Q: The target is the abasic site processing protein, with this sequence: MCYDIAFTTKIESIFKIMPLLQTAPGANLQFDATYHKIGMSYPQWPIVVNHEGPQLALFNWGPIPKMLNTPEKVKRQRQMFLNARSEKVLEPKTLWNAIRTQRCLIPVTGFFEYREVPGLKNKVPYYIKSQEQEVFFIAGLWALSNSWDVDKPERIPTFSLLTRSANNVMRQIHNGGDNAGRMPMMLTNELAEEWIKPDLTDTDIRDVLQYEQPSDTLQFWTVNSVRKAKPDDASVIAEINYEGLPPVTV

The starting minibinder is: MKDKELVEEIADAIDGYDFSEAVKKVKKILKENGLNISKDDARYAASLAMRYLQGKGDFKEFMEEVR

Here is the predicted structure of the unmutated complex.
């Protein structure tokens, strides 16, 4: 599953790839370039939603569904909602189906994924980006969640990152574990604009979610352990060579 | 094994693994150290250990909850 994302440029670059995008009224978009963020910290992230047109605002990664109705349930189970399988969006009686009208876009410069390599103790982290554009969109769903903060008892805007079955490159990189063969639901700029339209039918949703990012549009390289490095350090995405890596074929 | 050493062993063991695999590794390591915890508690422990690598997790609170 995708838990590790980056936005290594200025937030203003999002407006270049979506010309009608505006800052949400009253939003404070204090967001610095971030070479790595892990979803388990439930960080704030700049998110595109449609409220009478595309708007950019800060949302927290990780919805808190109503079934998580105590602080203890939230602590134990919130991590399970950081990703949503796109295959579940149209499956009746799922959380993702229930909120399928609450669509958003997650702008990133890249994401990280771990490769299982025979003979290595730890999986090898890769940084993956688009060759075609610096900033790209991942499809998401949003929810207004109960924070369960007794000092600040308010509803907070949250999001979940959609995943799909991997393309050829990502299947070779995300090759091991219970969630092998998954990747972020990457969208073209045109499909991103479609995804956040207010009046999509279920057929329209299915048509967007069938999109598979072509493997030859990905750029990727091996990096040092991202979870040991400082997240604000540009060296997080610097290429590091590992011995004995099987090739990744496009 | 002392709690601090156990925390460091868990953090090192999960480095480079995705969350679902990290949960399994945490549960295994704790069981080997006499702490048989639920899958839900193992998820919480794995999230704390991943944040600990970045200096953000409160691992003392986790250890108090799994004892």
């Amino acid at each position: 599953m995708c838990y590790d994302i980056a936005f290594t440029t200025k937030i203003e670059s999002i407006f270049k790839i979506m010309p009608l995008l505006q800052t949400a009224p009253g939003a404070n978009l204090q967001f610095d370039a971030t070479y790595h963020k892990i979803g388990m910290s439930y960080p704030q992230w700049p998110i595109v939603v449609n409220h009478e047109g595309p708007q950019l605002a800060l949302f927290n990664w990780g919805p808190i569904p109503k079934m998580l109705n105590t602080p203890e349930k939230v602590k134990r189970q919130r991590q399970m909602f950081l990703n949503a399988r796109s295959e579940k969006v149209l499956e009746p009686k799922t959380l993702w189906n229930a909120i399928r009208t609450q669509r958003c876009l997650i702008p990133v410069t890249g994401f990280f994924e771990y490769r299982e390599v025979p003979g290595l103790k730890n999986k090898v982290p890769y940084y993956i980006k688009s060759q075609e554009q610096e900033v790209f969109f991942i499809a998401g769903l949003w929810a207004l969640s109960n924070s369960w903060d007794v000092d600040k008892p308010e509803r907070i805007p949250t999001f979940s990152l959609l995943t799909r079955s991997a393309n050829n490159v990502m299947r070779q990189i995300h090759n091991g574990g219970d969630n092998a063969g998954r990747m972020p639901m990457m969208l073209t700029n045109e499909l991103a604009e479609e995804w956040i339209k207010p009046d999509l039918t279920d057929t329209d949703i299915r048509d967007v979610l069938q999109y598979e990012q072509p493997s030859d549009t990905l750029q990727f390289w091996t990096v040092n352990s991202v979870r040991k490095a400082k997240p604000d350090d540009a060296s997080v995405i610097a290429e590091i060579n590992y011995e004995g890596l099987p090739p990744v074929t496009v | 094994m002392k709690d601090k050493e156990l925390v460091e062993e868990i953090a090192d063991a999960i480095d480079g693994y995705d969350f679902s695999e990290a949960v399994k590794k945490v549960k295994k390591i704790l069981k080997e150290n006499g702490l048989n915890i639920s899958k839900d508690d193992a998820r919480y422990a794995a999230s704390l250990a991943m944040r600990y690598l970045q200096g953000k997790g409160d691992f003392k609170e986790f250890m108090e909850e799994v004892r």

A: Every structure and every verdict on binding here comes from computation, not from experiment.

Q: What does Tyr52Arg do to the starting design?

A: The binder's Tyr52 sits in the loop after helix 3 and has no lasting contact with the target. The design comes out far ahead in the prediction and becomes the incumbent, the best so far and the base for further mutations. Arg52 makes no lasting contact either, so the contacts do not explain the gain.

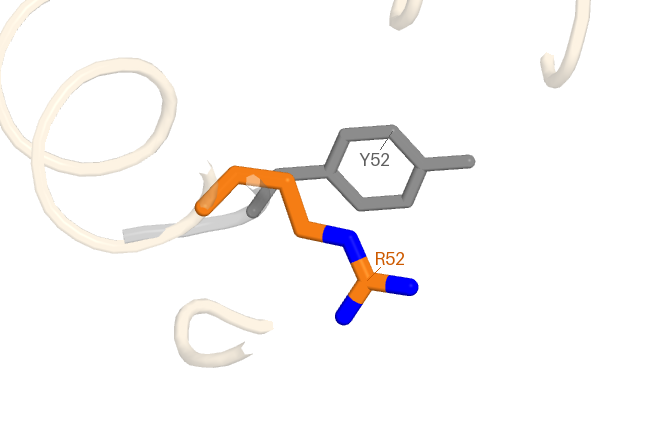
Tyr52Arg, with the old side chain gray and the new one orange; target residues, blue in these close-ups, are too distant to be drawn here. The close-ups each come from a single predicted structure, whose polar contacts are dashed; the text follows the consensus of the predictions, so the two can differ.

Q: What about Asp41Gly?

A: Asp41, in the binder's helix 3, forms a salt bridge with the target's Arg76. In the prediction, this design falls behind the incumbent. Gly41 only grazes Arg76, and the binder's Glu61 also loses its salt bridge to the target's Lys75. Weaker charge pairing with this basic target helix is a likely cost, and glycine also tends to destabilize helices.

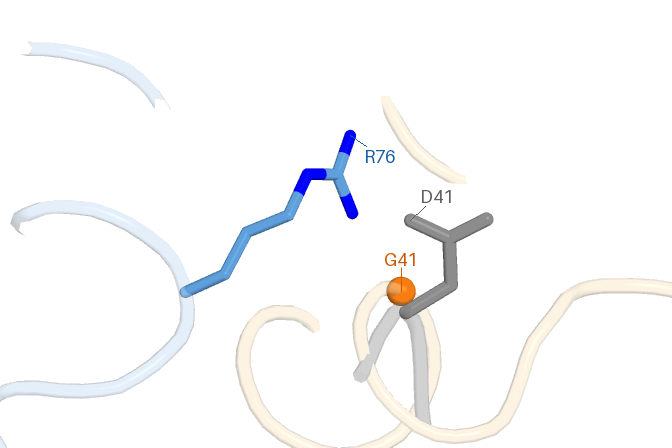
Asp41Gly beside the target's Arg76.

Q: How does Gly16Leu fare?

A: Gly16 lies in the binder's loop between helices 1 and 2, just brushing the target's Tyr114 and Lys123. The prediction puts the design behind. Leu16 rests against the target's Asn122, Pro125 and Ser225, and the binder's helix 3 gains some packing. However, the binder's Ser20 loses its hydrogen bond to the target's Asp178, and the binder's Gln54 leaves the target's Ile38. A side chain here may shift how the binder sits.

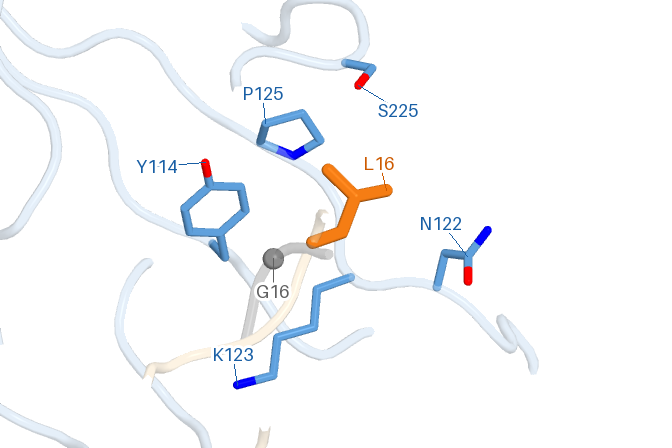
Gly16Leu with the target's Tyr114, Asn122, Lys123, Pro125 and Ser225.

Q: And Ala11Trp + Glu61Trp?

A: On the binder, Ala11 in helix 1 lightly touches the target's Arg227, while Glu61 in helix 4 pairs with the target's Lys75. This design comes out behind. Neither tryptophan finds a stable partner on the target, and the salt bridge from the binder's Glu65 to the target's Arg76 goes too. Trading charge pairs for unused bulk probably hurts, though the mutations cannot be judged separately.

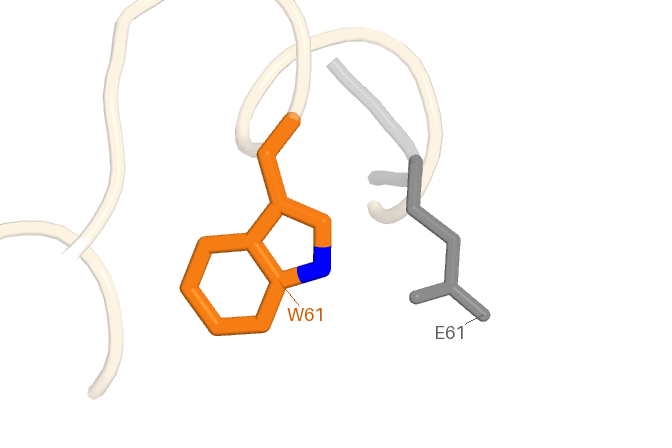
Glu61Trp, with the old binder laid onto the new pose and no target residue near enough to draw.

Q: What happens with Phe19Leu + Asp41Asn?

A: Phe19, in the binder's helix 2, nestles against the target's Tyr3, Met40 and Gln79, and Asp41 has its salt bridge to the target's Arg76. The design is about level in the prediction, so the incumbent stays. Leu19 keeps the packing with Met40 and Gln79, and its backbone hydrogen-bonds to Tyr3. Neutral Asn41 hardly reaches Arg76, and the bridge from the binder's Glu61 to the target's Lys75 is lost. Meanwhile the binder's Asp18 gains a hydrogen bond to the target's Asn179, and the binder's Arg43 bonds to the Arg76 backbone and lies against Gln79. Gains and losses may cancel.

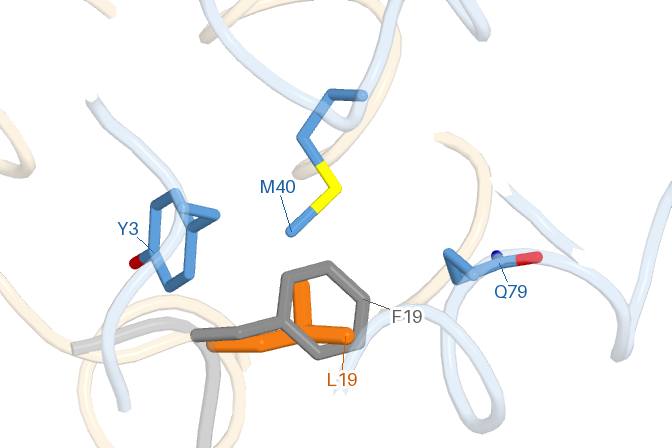
Phe19Leu with the target's Tyr3, Met40 and Gln79.

Q: What about Phe19Leu + Lys27Ile?

A: Phe19 again starts against the target's Tyr3, Met40 and Gln79, while Lys27, further along the binder's helix 2, has no regular target partner. The prediction places this design far ahead, and it becomes the incumbent, with Tyr52Arg retained. Leu19 leans on Met40, and Ile27 stays out of the interface. The binder's Arg43 again engages Gln79 and the target's Arg76 backbone, and the binder's Ser47 meets Met40, although its Ser20 loses packing with the target's Asp178. The smaller leucine may let helix 3 settle closer, but neither mutation is tested alone, so the credit belongs to the pair.

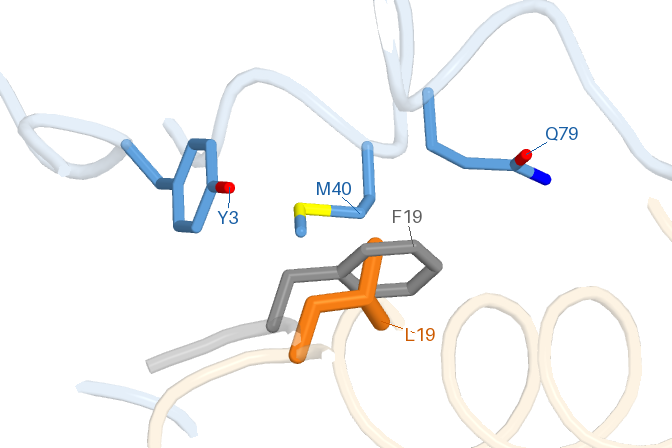
Phe19Leu in this design, with the target's Tyr3, Met40 and Gln79.

Q: How does Asp40Ile do?

A: The binder's Asp40, in helix 3, lies against the target's Arg76. The design comes out far behind in the prediction. Ile40 still touches Arg76, but the binder's Ser47 loses its hydrogen bond to the target's Gln79, and the binder's Lys56 ends up near the target's like-charged Lys37. An acid probably suits this basic, polar patch better than a greasy, branched side chain.

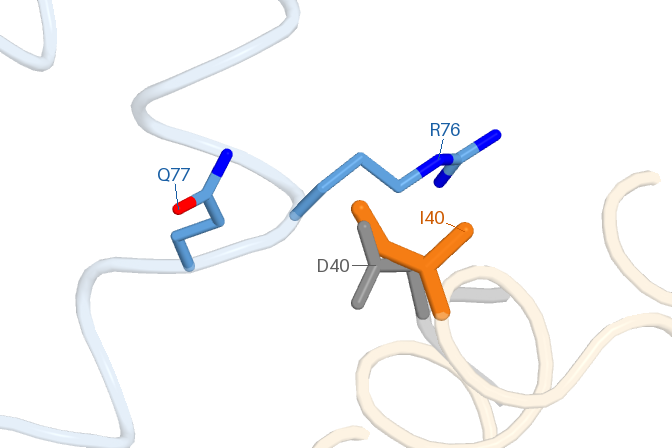
Asp40Ile with the target's Arg76 and Gln77.

Q: And Gly16Asn + Ser47Ala?

A: The binder's Gly16 skims the target's Tyr114 and Lys123. Its Ser47, in helix 3, contacts the target's Met40 and Gln79 and hydrogen-bonds to the latter. Together, these mutations leave the design far behind. Asn16 meets Tyr114 and Lys123 and bonds to the Lys123 backbone, while the binder's Glu21 comes near the target's Glu116, another acid. Ala47 keeps the packing but has no hydroxyl for Gln79. Either mutation could be responsible, though the result fits the earlier hint that position 16 prefers glycine.

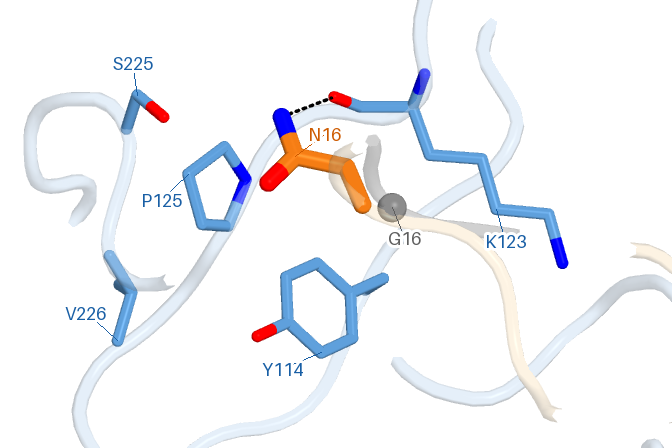
Gly16Asn with the target's Tyr114, Lys123, Pro125, Ser225 and Val226.

Q: What comes of Asp18Met + Leu53Phe?

A: Both are binder loop positions with only glancing contacts: Asp18 with the target's Tyr3, Gly177, Asp178 and Asn179, and Leu53 with its Lys228 and Lys230. The prediction leaves this design far behind. It yields no reliable placement of the binder, so there are no new contacts to interpret. An aspartate just before a helix often caps it, and methionine might remove that support from helix 2, but this is conjecture.

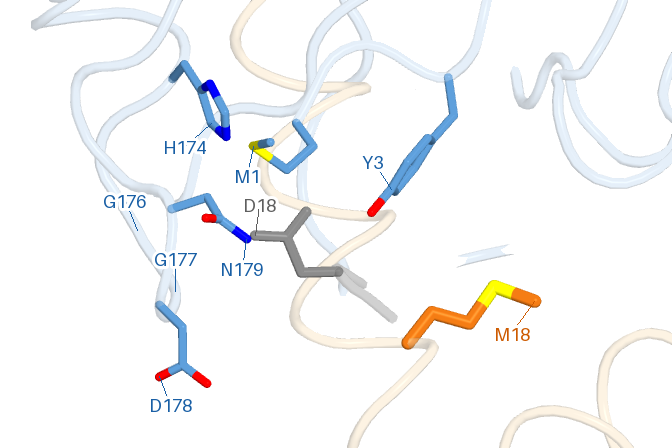
Asp18Met, with the variant laid onto the earlier design's pose, beside the target's Met1, Tyr3, His174, Gly176, Gly177, Asp178 and Asn179.

Q: What does Met50Phe do?

A: Met50, in the binder's helix 3, rests on the target's Met40. This one comes out behind. Phe50 reaches the target's Ile38 and Arg227 as well as Met40, but the binder's Leu19 loses Met40, and its Tyr17 loses a hydrogen bond to the backbone of the target's Lys121. The rigid ring may crowd a spot that flexible methionine shares more easily.

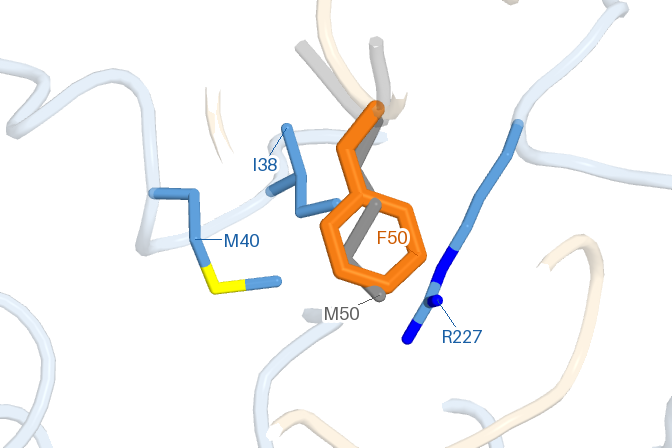
Met50Phe with the target's Ile38, Met40 and Arg227.

Q: How about Leu19Lys?

A: The binder's Leu19 makes a hydrophobic contact with the target's Met40. With lysine there, the design drops far behind in the prediction, and the binder has no trustworthy position on the target. Burying a charge is the likely problem, since the nonpolar phenylalanine and leucine are both accommodated.

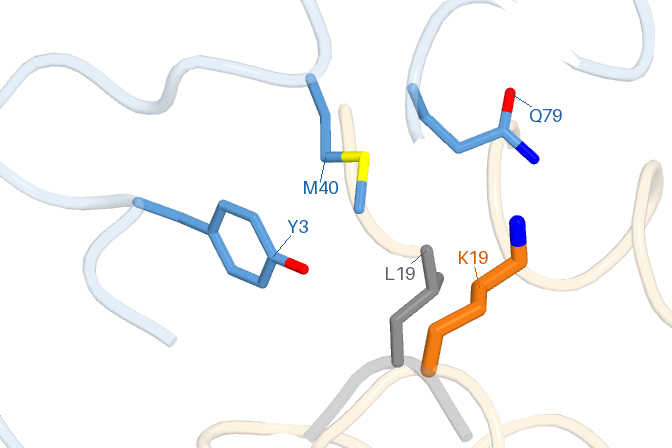
Leu19Lys with the target's Tyr3, Met40 and Gln79.

Q: And Arg51Lys + Leu53Phe?

A: Arg51, at the end of the binder's helix 3, lies against the target's Met40 and Ser41 and hydrogen-bonds to the Met40 backbone. The binder's Leu53 only brushes the target's Lys228 and Lys230. The design comes out ahead in the prediction and takes over as incumbent. Lys51 keeps the packing without the hydrogen bond, and Phe53 settles against Lys228, plausibly using its ring to cover the lysine's hydrocarbon stem. Neither mutation can claim the gain alone. Since phenylalanine is tolerated here, Asp18Met becomes the likelier cause of the earlier setback.

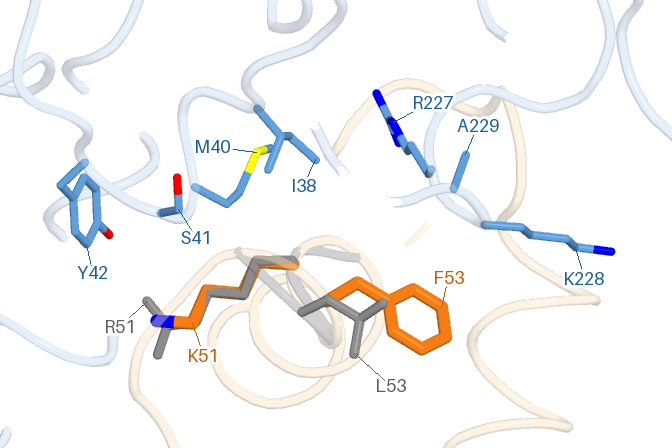
Arg51Lys + Leu53Phe with the target's Ile38, Met40, Ser41, Tyr42, Arg227, Lys228 and Ala229.

Q: What happens with Asp40Asn + Ser47Ala?

A: In the incumbent, Asp40 touches the target's Arg76 and hydrogen-bonds to its Gln77, while Ser47 contacts the target's Met40 and bonds to its Gln79. The prediction has this design far behind. Both replacements keep their packing but lose those hydrogen bonds, and the backbone of the binder's Asp15 loses its bond to the target's Asn122. New contacts from the binder's Phe53 and Glu65, to the target's Arg227 and Lys75 respectively, do not compensate. The polar links probably matter, though their separate shares are unknown.

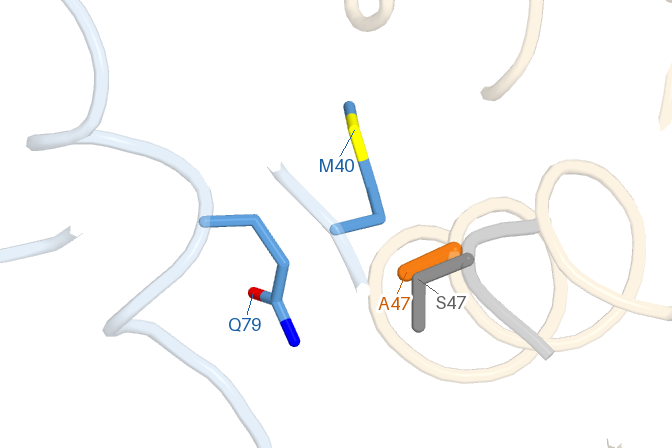
Ser47Ala with the target's Met40 and Gln79.

Q: What about Lys56Met?

A: Lys56, in the binder's loop after helix 3, has no persistent target contact. The design lands behind the incumbent. Met56 has no partner either, but the binder's Arg52 now lies against the target's like-charged Lys228, and the binder's Phe53 loses that contact. The backbones of the binder's Asp12 and Asp15 also lose their bonds to the target's Asn122. The effect seems indirect, perhaps through a rearranged loop.

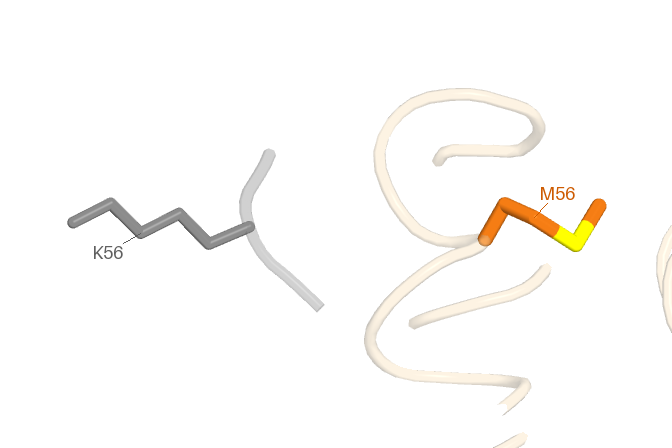
Lys56Met, with the old binder laid onto the new pose and no target residue close enough to show.

Q: How does Asp41Glu + Glu65Lys fare?

A: The binder's Asp41 and its Glu65, in helix 4, both form salt bridges with the target's Arg76. In the prediction, the design comes out behind. Glu41 keeps its bridge and adds packing, whereas Lys65 pairs with the target's Glu72 instead. Putting a positive charge near the target's Lys75 and Arg76 may be the cost, though the longer Glu41 could also contribute.

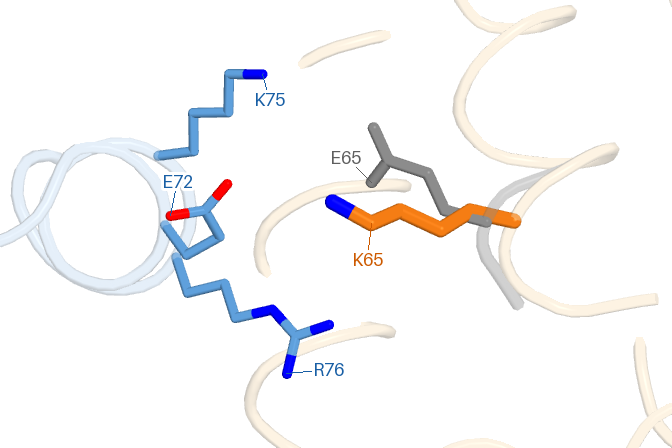
Glu65Lys with the target's Glu72, Lys75 and Arg76.

Q: Which design is best overall?

A: The one carrying Phe19Leu + Lys27Ile + Arg51Lys + Tyr52Arg + Leu53Phe. It comes out far ahead of the start, with a confidently predicted interface. Its sequence is: MKDKELVEEIADAIDGYDLSEAVKKVIKILKENGLNISKDDARYAASLAMKRFQGKGDFKEFMEEVR

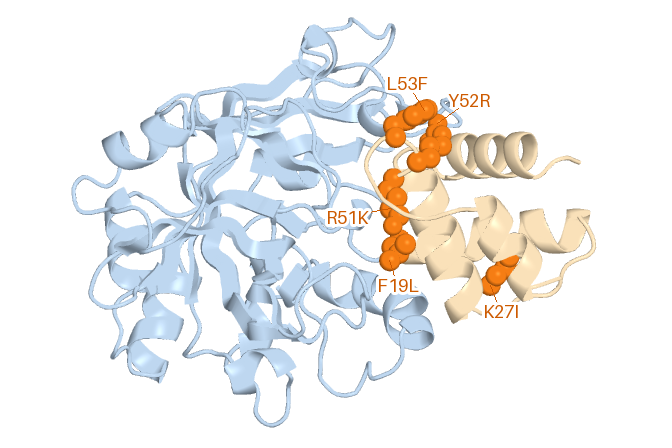
The whole final complex, with the target pale blue, the binder pale orange and the side chains that differ from the start as orange spheres.

Q: What does this target want from a binder?

A: The predictions favor a close but uncrowded fit around the target's Met40, with the binder supplying nonpolar Leu19, flexible Met50, and Ser47, whose hydroxyl bonds to the target's Gln79. For the basic helix around the target's Arg76, they favor acids at binder positions 40, 41 and 65, accompanied by packing from Tyr44 and a hydrogen bond from Arg43 to the target backbone.

On another side, the best design's Asp12, Asp15, Tyr17 and Glu21 hold the target's loop from Lys121 to Lys123, its Asp18 bonds to the target's Met1 and His174, and its Ser20 and Lys24 pair with the target's Asp178. After helix 3, the binder's Phe53 covers the target's Lys228, and its Gln54 bonds to the target's His36 and Ile38. Several of these are never mutated, so their importance is inferred from contacts alone. The binder's Arg52 and Lys56, and possibly Ile27, are worth keeping despite having no direct contact.

The predictions argue against a charge at binder position 19, a ring at 50, replacing Gly16 and removing the acids that face the target's Arg76, and more tentatively against giving up Ser47 or Asp18. Extra contacts at one position are no guide to predicted binding when they come at the expense of others.